# Editing a minibinder against a Chitinimonas acetyltransferase

The surface covered by this 64-residue minibinder takes in a strand near the target's N-terminus, neighbouring strands and loops, and the side of a helix. It offers hydrophobic side chains, charged groups and exposed backbone. The target is a putative acetyltransferase from Chitinimonas taiwanensis, possibly a single domain of it. All structures and binding effects here are model predictions, so experiments might show something different.

Target sequence: MADGVLIRAAVPADAEGLARIAADESVFGNLLRLPHSTAAQWRSWVESVSMDELLLVAERDGELLGFAGLMAAAKSPRRRHARTLLIAVAQPAQGQGIGSLFMQTLIDAADRWLAVLRIELGVFAKNAPAYRLYQKFGFVEEGVQRGFAFRDGSYQDVILMARLSPGLLPQQIT

Starting binder: SDAEIAAVYWAFMFDSYYGKYPEALRDLRRAQELIASGQNSRAAQLRLESMEYRFRKLRKLHDS

Modelled complex:
């Protein structure tokens, strides 16, 4: 259970905590792109988040437990309906339902308030816990990028997944 | 209460997401009033600080 966990938008003062979370190999190794490793780089990234993006943190007792967001999927106005999901949970906080809390928070926002039709992500094929989390929240595979990224000593496949909001779905194409 | 502040917080997040400056200001003022008149929990204070930062960004966009 996620007792005592606060979800709120990230602020620049979170930069040291964000850098610490991302520096752990279990977190860094599962992120396809990181802005950088220093607190200053994380601060710049937080400051660059647009008003139509969400970057949230989870904290408890003054400690950051993770971060998650709905970020722009592309610059094109024709792609404004889509967001890229990111999620990272600090190694000591893993297995405590924080990932599910982030997913519930972001999906509720996307469906009920932000009118986001499509949320997309990539997950390393060997990251079974993350894959199961995404399936639980209605994400469906759309493809595999073979040998996509270097991780843990080898080039590994990335599974492309997406979720379409049930209330905003386009007509099926056969 | 923390529940009231949480509701105002998310209203603020969605109003600011859409660039609704007057609505976001109203939400921020409401959160400030709740904290000034009630319990000053750490969760409420952290949310208010996050709202204040986000509002400063919104104000810069609105003023430019």
């Amino acid at each position: 259970m996620a007792d005592g966990v606060l979800i709120r938008a990230a602020v620049p003062a979170d930069a040291e905590g964000l850098a610490r979370i991302a520096a752990d190999e279990s977190v860094f190794g599962n992120l396809l792109r990181l802005p950088h490793s220093t607190a200053a780089q994380w601060r710049s990234w937080v400051e660059s988040v647009s008003m139509d993006e969400l970057l949230l943190v989870a904290e408890r007792d003054g400690e950051l437990l993770g971060f998650a967001g709905l970020m722009a999927a592309a610059k094109s106005p024709r792609r404004r309906h889509a967001r890229t999901l990111l999620i990272a949970v600090a190694q000591p906080a893993q297995g405590q339902g924080i990932g599910s809390l982030f997913m519930q928070t972001l999906i509720d926002a996307a469906d009920r308030w932000l009118a986001v039709l499509r949320i997309e992500l990539g997950v390393f094929a060997k990251n079974a816990p993350a894959y199961r989390l995404y399936q639980k929240f209605g994400f469906v595979e759309e493809g595999v990028q073979r040998g996509f990224a270097f991780r843990d000593g080898s080039y590994q496949d990335v599974i492309l997944m997406a979720r379409l909001s049930p209330g905003l779905l386009p007509q099926q194409i056969t | 209460s923390d529940a009231e502040i949480a509701a105002v917080y998310w209203a603020f997040m969605f109003d600011s997401y859409y660039g609704k400056y007057p609505e976001a200001l109203r939400d921020l003022r409401r959160a400030q009033e709740l904290i000034a008149s009630g319990q000053n929990s750490r969760a409420a204070q952290l949310r208010l600080e996050s709202m204040e930062y986000r509002f400063r960004k919104l104000r810069k966009l609105h003023d430019s």

The binder's first helix runs from the target's Ile7 to Ala9 across to its Trp113 and Leu114. The third helix extends from the target's Leu6 to the loop around Met51. Every edit is in the binder, and each mutant is built on and compared with the running best, initially the starting design.

## 1. p.Tyr18His, p.Arg42Leu, p.Tyr53Ser, p.Leu58Trp

Introduced into the running best, these edits produce a large predicted loss in binding. The binder's Tyr18 had hydrogen-bonded to the backbone of target Trp113 and Leu114, its Tyr53 lay against target Val11 and Pro12, and its Leu58 met target Met51. Arg42 was peripheral. Histidine may not reach as far as tyrosine, and serine offers little hydrophobic surface, but the mutant cannot be placed reliably and no one edit can be blamed.

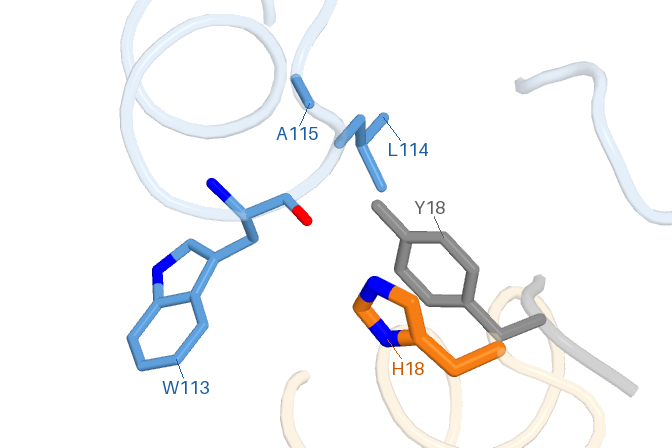
p.Tyr18His, overlaid on the earlier pose near target Trp113 and Leu114, with the old side chain gray, the new one orange and target residues blue. Only one of the repeated predictions is pictured each time, with dashes for its possible hydrogen bonds; only those that persist from model to model count as bonds in the text.

## 2. p.Met13Ile, p.Tyr53Arg, p.Arg54His, p.Lys57Leu

Against the target, this set makes for a much worse predicted binder. Binder Arg54 had donated a hydrogen bond to the backbone of target Met51, and Lys57 to that of target Glu47 and Val49. Histidine is shorter than arginine, and leucine's side chain cannot donate at all. Met13 on target Ala9 and Tyr53 on target Val11 change too. With no dependable pose, the causes remain unresolved.

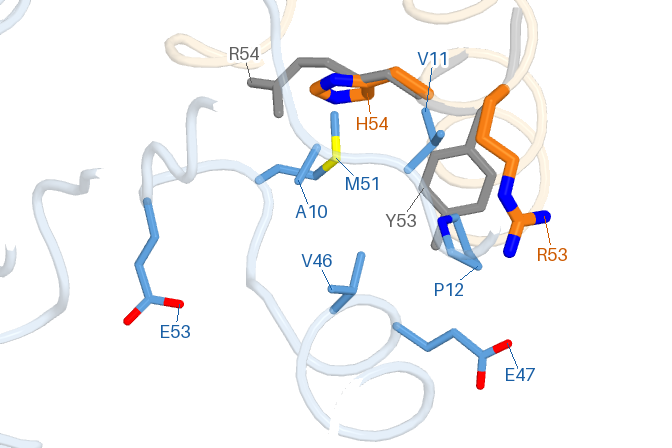
p.Tyr53Arg and p.Arg54His, overlaid on the earlier pose near target Val11, Pro12 and Met51.

## 3. p.Phe14Ile

Here p.Phe14Ile is evaluated, and the resulting binder is predicted to be about as tight as the running best. In the first helix, phenylalanine touched target Ala109, Trp113 and Leu114, whereas isoleucine keeps only Trp113. A smaller hydrophobic group apparently suffices. The edit is not carried forward from this mutant.

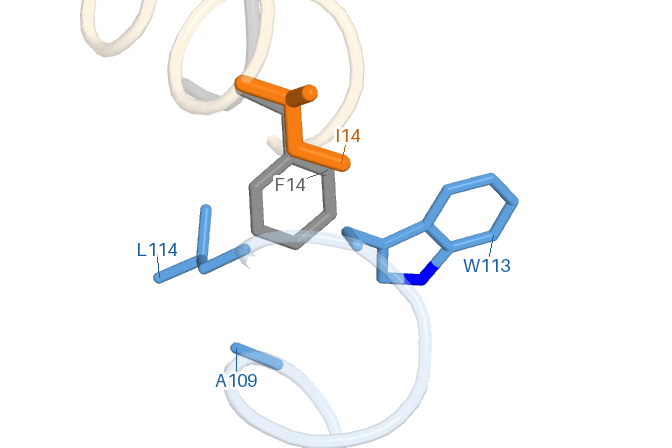
p.Phe14Ile beside target Ala109, Trp113 and Leu114.

## 4. p.Phe14Leu, p.Ala43Met, p.Arg54Met, p.Leu58Thr

My read on these edits is a probable large loss in predicted affinity. The mutant's placement is uncertain. Methionine at binder position 54 cannot replace arginine's hydrogen bond to target Met51, and threonine at 58 offers that residue less hydrophobic surface. Meanwhile, position 43 grows beside target Leu6 and position 14 loses its ring. Weakening the grip around Met51 is one possible cause.

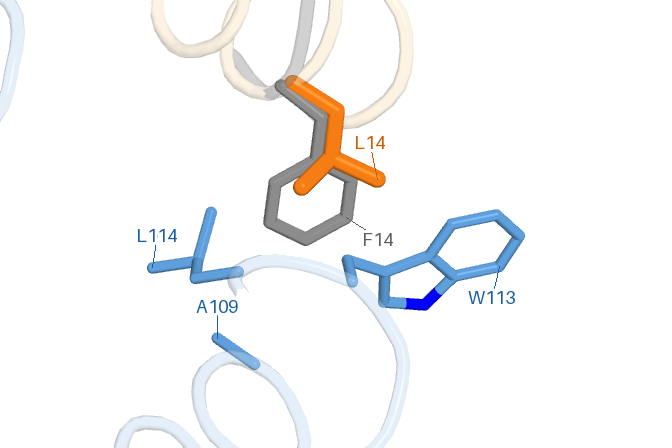
p.Phe14Leu, overlaid on the earlier pose near target Ala109, Trp113 and Leu114.

## 5. p.Ser16Lys, p.Tyr17His, p.Arg54Lys, p.Lys57Arg

In the running best, these edits produce a steep drop in predicted binding. Binder Tyr17 had nestled against target Asp52 and Leu114, hydrogen-bonding to the Asp52 backbone and to target Arg83. Ser16 only grazed target Met51. The swaps at 54 and 57 preserve charge, but lysine and arginine differ in reach and donor geometry, which could matter for backbone bonds. No trustworthy pose emerges to test that idea.

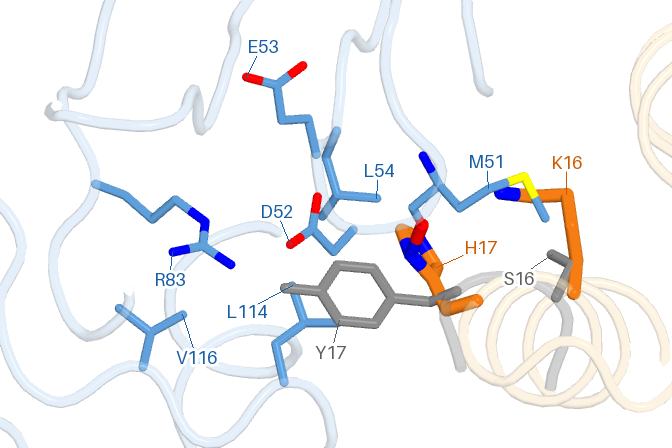
p.Tyr17His and p.Ser16Lys near target Met51, Asp52, Arg83 and Leu114.

## 6. p.Trp10Phe, p.Ser16His, p.Leu46Tyr, p.Ser50Tyr

This combination makes for a far weaker binder in the prediction. Binder Trp10 had covered target Ile7, Leu56 and Thr105, and phenylalanine is a smaller lid. Tyrosines replace Leu46, beside target Leu6 and Glu59, and Ser50, which hydrogen-bonded to the target's Ala9 backbone. Position 16 also grows. Crowding is plausible, though the model cannot settle on a pose.

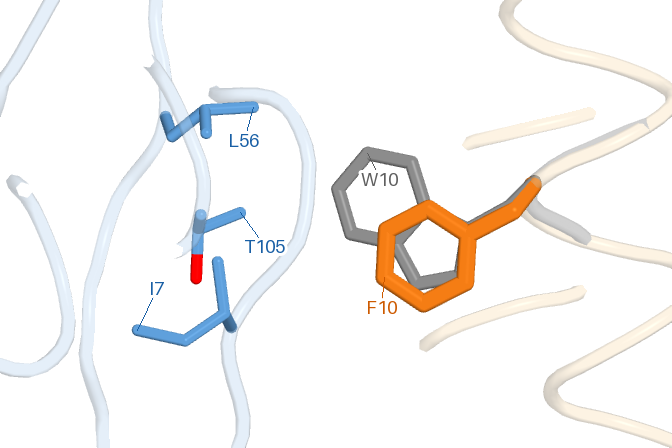
p.Trp10Phe, overlaid on the earlier pose near target Ile7, Leu56 and Thr105.

## 7. p.Arg42Pro

With p.Arg42Pro, the binder is expected to hold the target about as tightly as the running best. Arginine only brushed target Glu59 and Gly62, and proline makes no lasting contact. Proline often disrupts helices, but is probably tolerated this close to the start of the third. Arg42 stays.

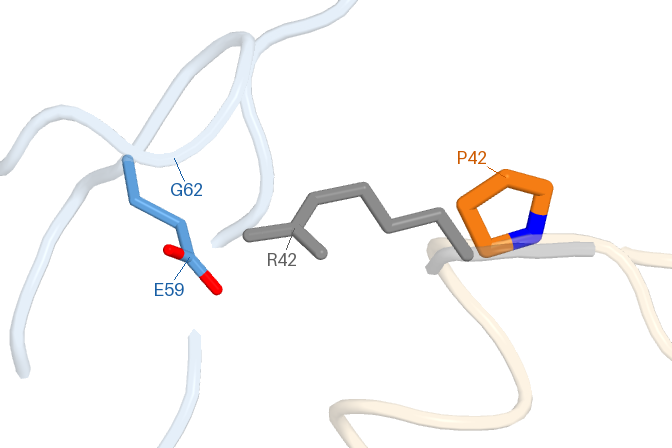
p.Arg42Pro near target Glu59 and Gly62.

## 8. p.Tyr9Val

My read on p.Tyr9Val is that predicted affinity probably falls sharply. The binder's tyrosine lay along target Arg8 and hydrogen-bonded to the Ala9 backbone. Valine has no stable contact, and binder Arg47 also loses its bond to the backbone of target Ile7. A large ring here may help seat both helices on the strand.

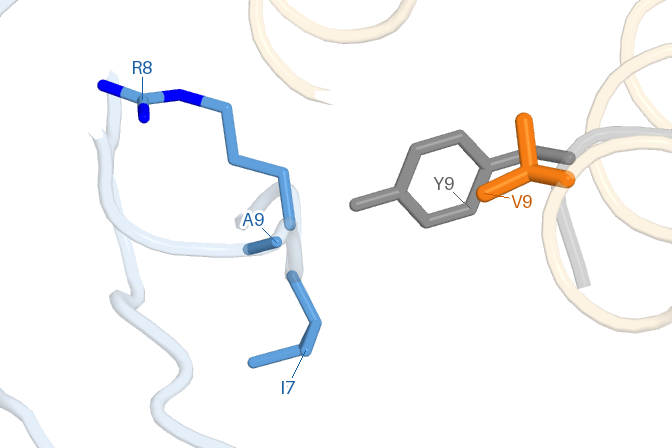
p.Tyr9Val beside target Ile7, Arg8 and Ala9.

## 9. p.Leu46Ala

Introduced into the running best, p.Leu46Ala produces a predicted gain in binding. Leucine pressed against target Leu6 and Glu59, while alanine only skims them and Arg8. Binder Arg42 now rests against target Asp61. Removing bulk may let the third helix settle more comfortably, so less contact at one position need not hurt. This mutant becomes the running best.

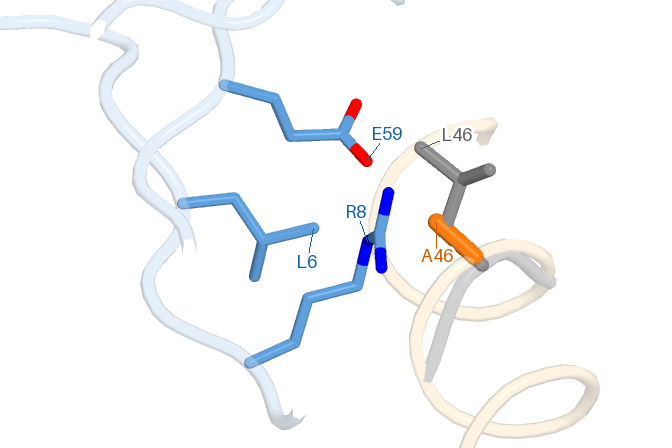
p.Leu46Ala beside target Leu6, Arg8 and Glu59.

## 10. p.Ala46Val

Against the target, p.Ala46Val makes for a worse predicted binder. Valine makes fuller contact with target Leu6 and Arg8 than alanine does, but binder Arg42 loses touch with target Asp61. The added bulk may prop the helix away, and branching at the beta carbon also suits helices less well.

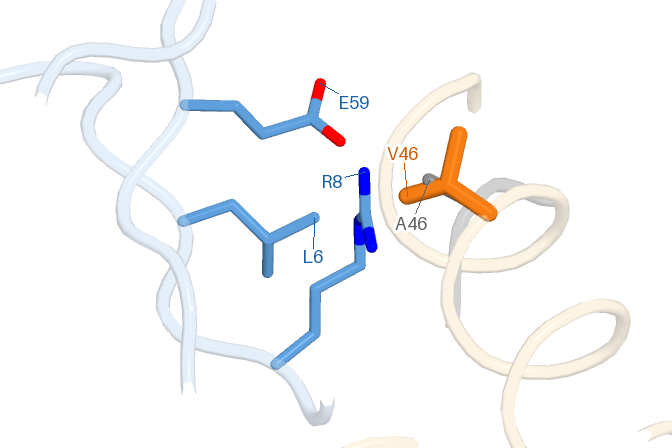
p.Ala46Val beside target Leu6, Arg8 and Glu59.

## 11. p.Ser50Glu

When p.Ser50Glu is evaluated, the resulting binder is predicted to be far looser than the running best. The binder's serine sat close enough to hydrogen-bond to the backbone of target Ala9. The mutant has no reliable pose, but a longer, charged side chain probably fits poorly so near the strand, even with target Arg8 close by.

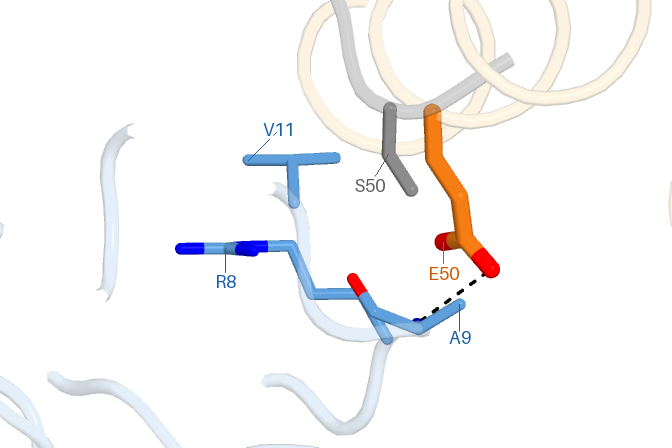
p.Ser50Glu near target Arg8, Ala9 and Val11.

## 12. p.Ala46Thr

For p.Ala46Thr, my read is a probable loss in predicted affinity. Like valine, threonine leans on target Leu6 and Arg8, and its hydroxyl brings no evident benefit. Leucine, valine and threonine all trail alanine, suggesting that small size matters more than polarity here. Ala46 stays.

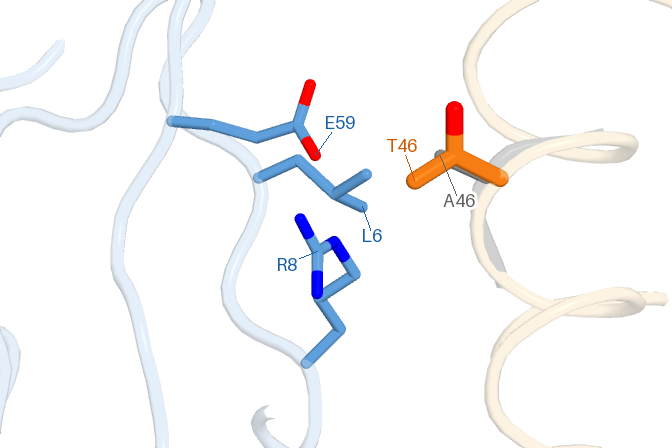
p.Ala46Thr beside target Leu6, Arg8 and Glu59.

## 13. p.Tyr9Lys, p.Arg47Gln, p.Glu49Asp, p.Leu58Met

Together these edits produce a large loss in modelled binding. Binder Lys9 merely grazes target Ile7, giving up tyrosine's hold on Arg8 and Ala9. Gln47 preserves the contact with target Leu6 and the Ile7 backbone bond, Met58 still meets target Met51, and Asp49 loses only a faint touch on target Val11.

Elsewhere, binder Trp10 shifts from target Ile7 and Leu56 to Ala109, and Met13 leaves target Ala9. New contacts from binder Ser50 and Lys57 do not compensate. Given mutant 8, losing the ring at position 9 is the leading suspect.

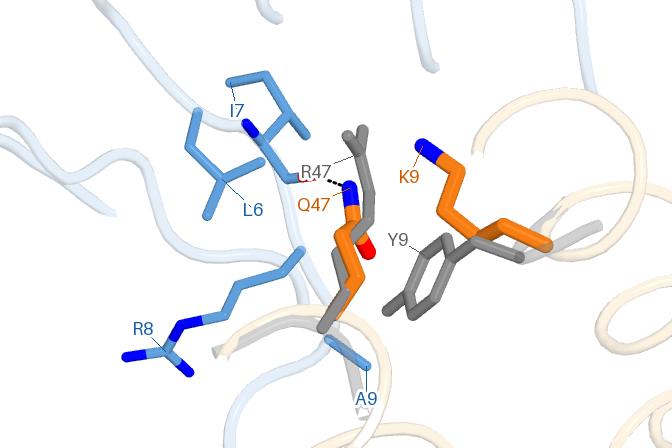
p.Arg47Gln and p.Tyr9Lys along target Leu6, Ile7, Arg8 and Ala9.

## 14. p.Arg42Lys, p.Ala43Thr, p.Glu49Arg, p.Leu58Glu

This group makes for a much poorer predicted binder. In the running best, Arg42 forms a salt bridge with target Glu59 and touches Asp61, and lysine keeps neither contact. Binder Thr43 still meets target Leu6, Arg49 finds no steady partner, and Glu58 puts a charge against hydrophobic target Met51. Binder Lys57 gains contact with Met51, while Trp10 loses target Ile7. Position 42 may matter more now than in mutant 7, but these edits cannot be separated.

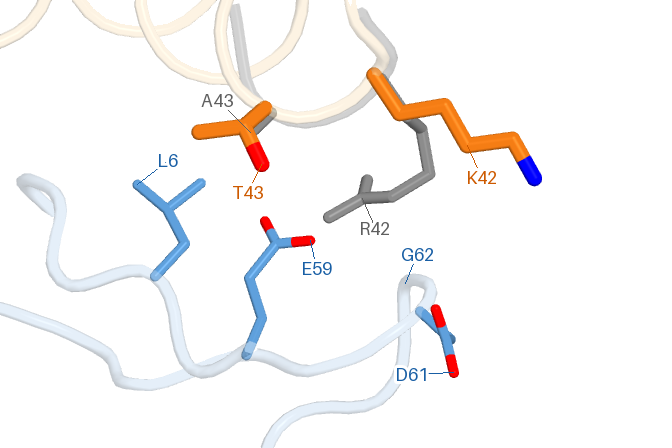
p.Arg42Lys and p.Ala43Thr near target Leu6, Glu59 and Asp61.

## 15. p.Tyr9Phe, p.Phe14Ile, p.Ala43Arg, p.Arg47Trp

With these edits, the binder is predicted to be tighter than the running best. Binder Phe9 gives up tyrosine's hydrogen bond but lies against target Arg8 and Ala9. Trp47 keeps the Leu6 contact and Ile7 backbone bond, as its ring NH would allow, and adds contact with Arg8. Arg43 still touches target Leu6 and reaches the Gly4 backbone with a new hydrogen bond. Ile14 again touches only target Trp113.

Binder Ser50 trades its hydrogen bond for close contact with target Arg8 and Ala9, Lys57 gains target Met51, and Trp10 loses target Ile7. Better coverage of the strand plausibly explains the gain, though no single edit can take the credit. All four are carried forward.

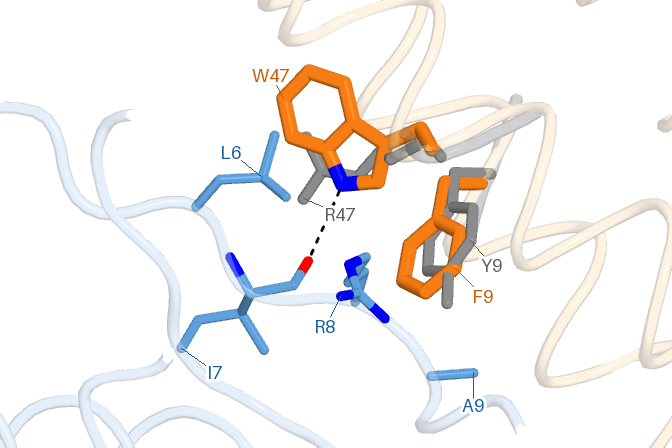
p.Arg47Trp and p.Tyr9Phe along target Leu6, Ile7, Arg8 and Ala9.

## 16. p.Ile14Leu, p.Tyr17Phe, p.Tyr18Pro, p.Arg54Tyr

My read on this set is a probable large loss in predicted affinity. Binder Leu14 keeps target Trp113, but Phe17, lacking a hydroxyl, loses the bonds to target Asp52 and Arg83 and only brushes Met51. Pro18 abandons target Trp113 and Leu114 and may distort the helix. Tyr54 leaves target Met51 for Ala9 and Ala10, hydrogen-bonding to the Ala10 backbone. Binder Ser50 regains its Ala9 bond but loses Arg8. The new contacts apparently cannot replace the old network.

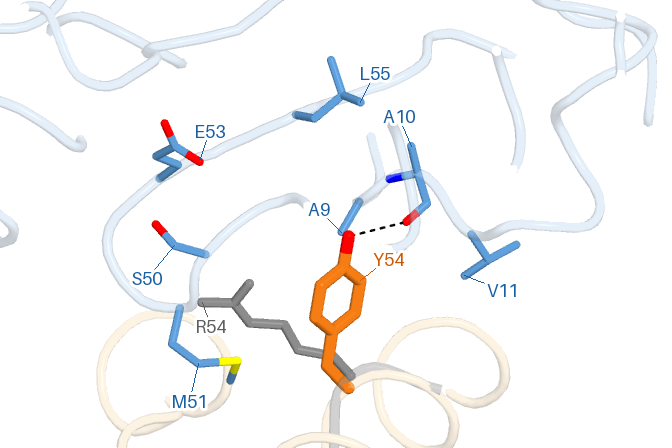
p.Arg54Tyr near target Ala9, Ala10 and Met51.

## 17. p.Ser16Trp, p.Tyr17Asn, p.Tyr18Ile, p.Ser50Phe

Introduced into the running best, these edits produce a large predicted loss in binding. The mutant cannot be positioned with any certainty. It removes both binder tyrosines that flank target Leu114, and puts bulky rings where serines sat near target Met51 and against Arg8 and Ala9. Lost hydrogen bonds and crowding could both contribute.

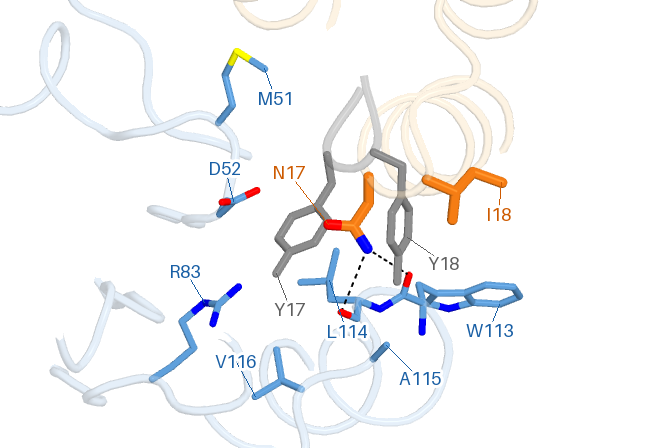
p.Tyr17Asn and p.Tyr18Ile near target Asp52, Arg83, Trp113 and Leu114.

## The overall best

Mutant 15 is the overall best, with a confidently modelled interface and better predicted binding than the start. It carries p.Tyr9Phe, p.Phe14Ile, p.Ala43Arg, p.Leu46Ala and p.Arg47Trp.

Final binder: SDAEIAAVFWAFMIDSYYGKYPEALRDLRRAQELIASGQNSRRAQAWLESMEYRFRKLRKLHDS

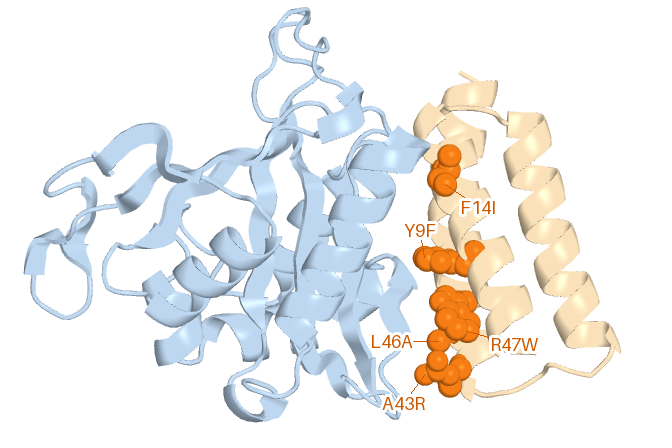
The final complex, with the target pale blue, the binder pale orange and side chains that differ from the start as orange spheres.

## What this target wants

Along the target's Leu6 to Ala9 strand, the predictions favor an aromatic ring at binder position 9, alanine at 46 and a small residue such as serine at 50. Single edits argue against valine at 9, extra bulk at 46 and glutamate at 50. Arg43 and Trp47, which combine side-chain contact with backbone hydrogen bonds, are favored as part of a group.

Elsewhere, the predictions favor keeping binder Trp10 over target Leu56 and Thr105, and either phenylalanine or isoleucine at 14 against target Trp113. Binder Tyr17 and Tyr18 supply both rings and hydroxyls around target Asp52, Arg83 and Leu114. Binder Tyr53 covers target Val11 and Pro12, the long donors Arg54 and Lys57 reach backbone at and before target Met51, and Leu58 rests on that methionine. Positions 10, 17, 18, 53, 54, 57 and 58 were changed only in combinations, so their individual importance is uncertain, but every such mutant is predicted to bind far worse. Avoid stripping several of these contacts at once.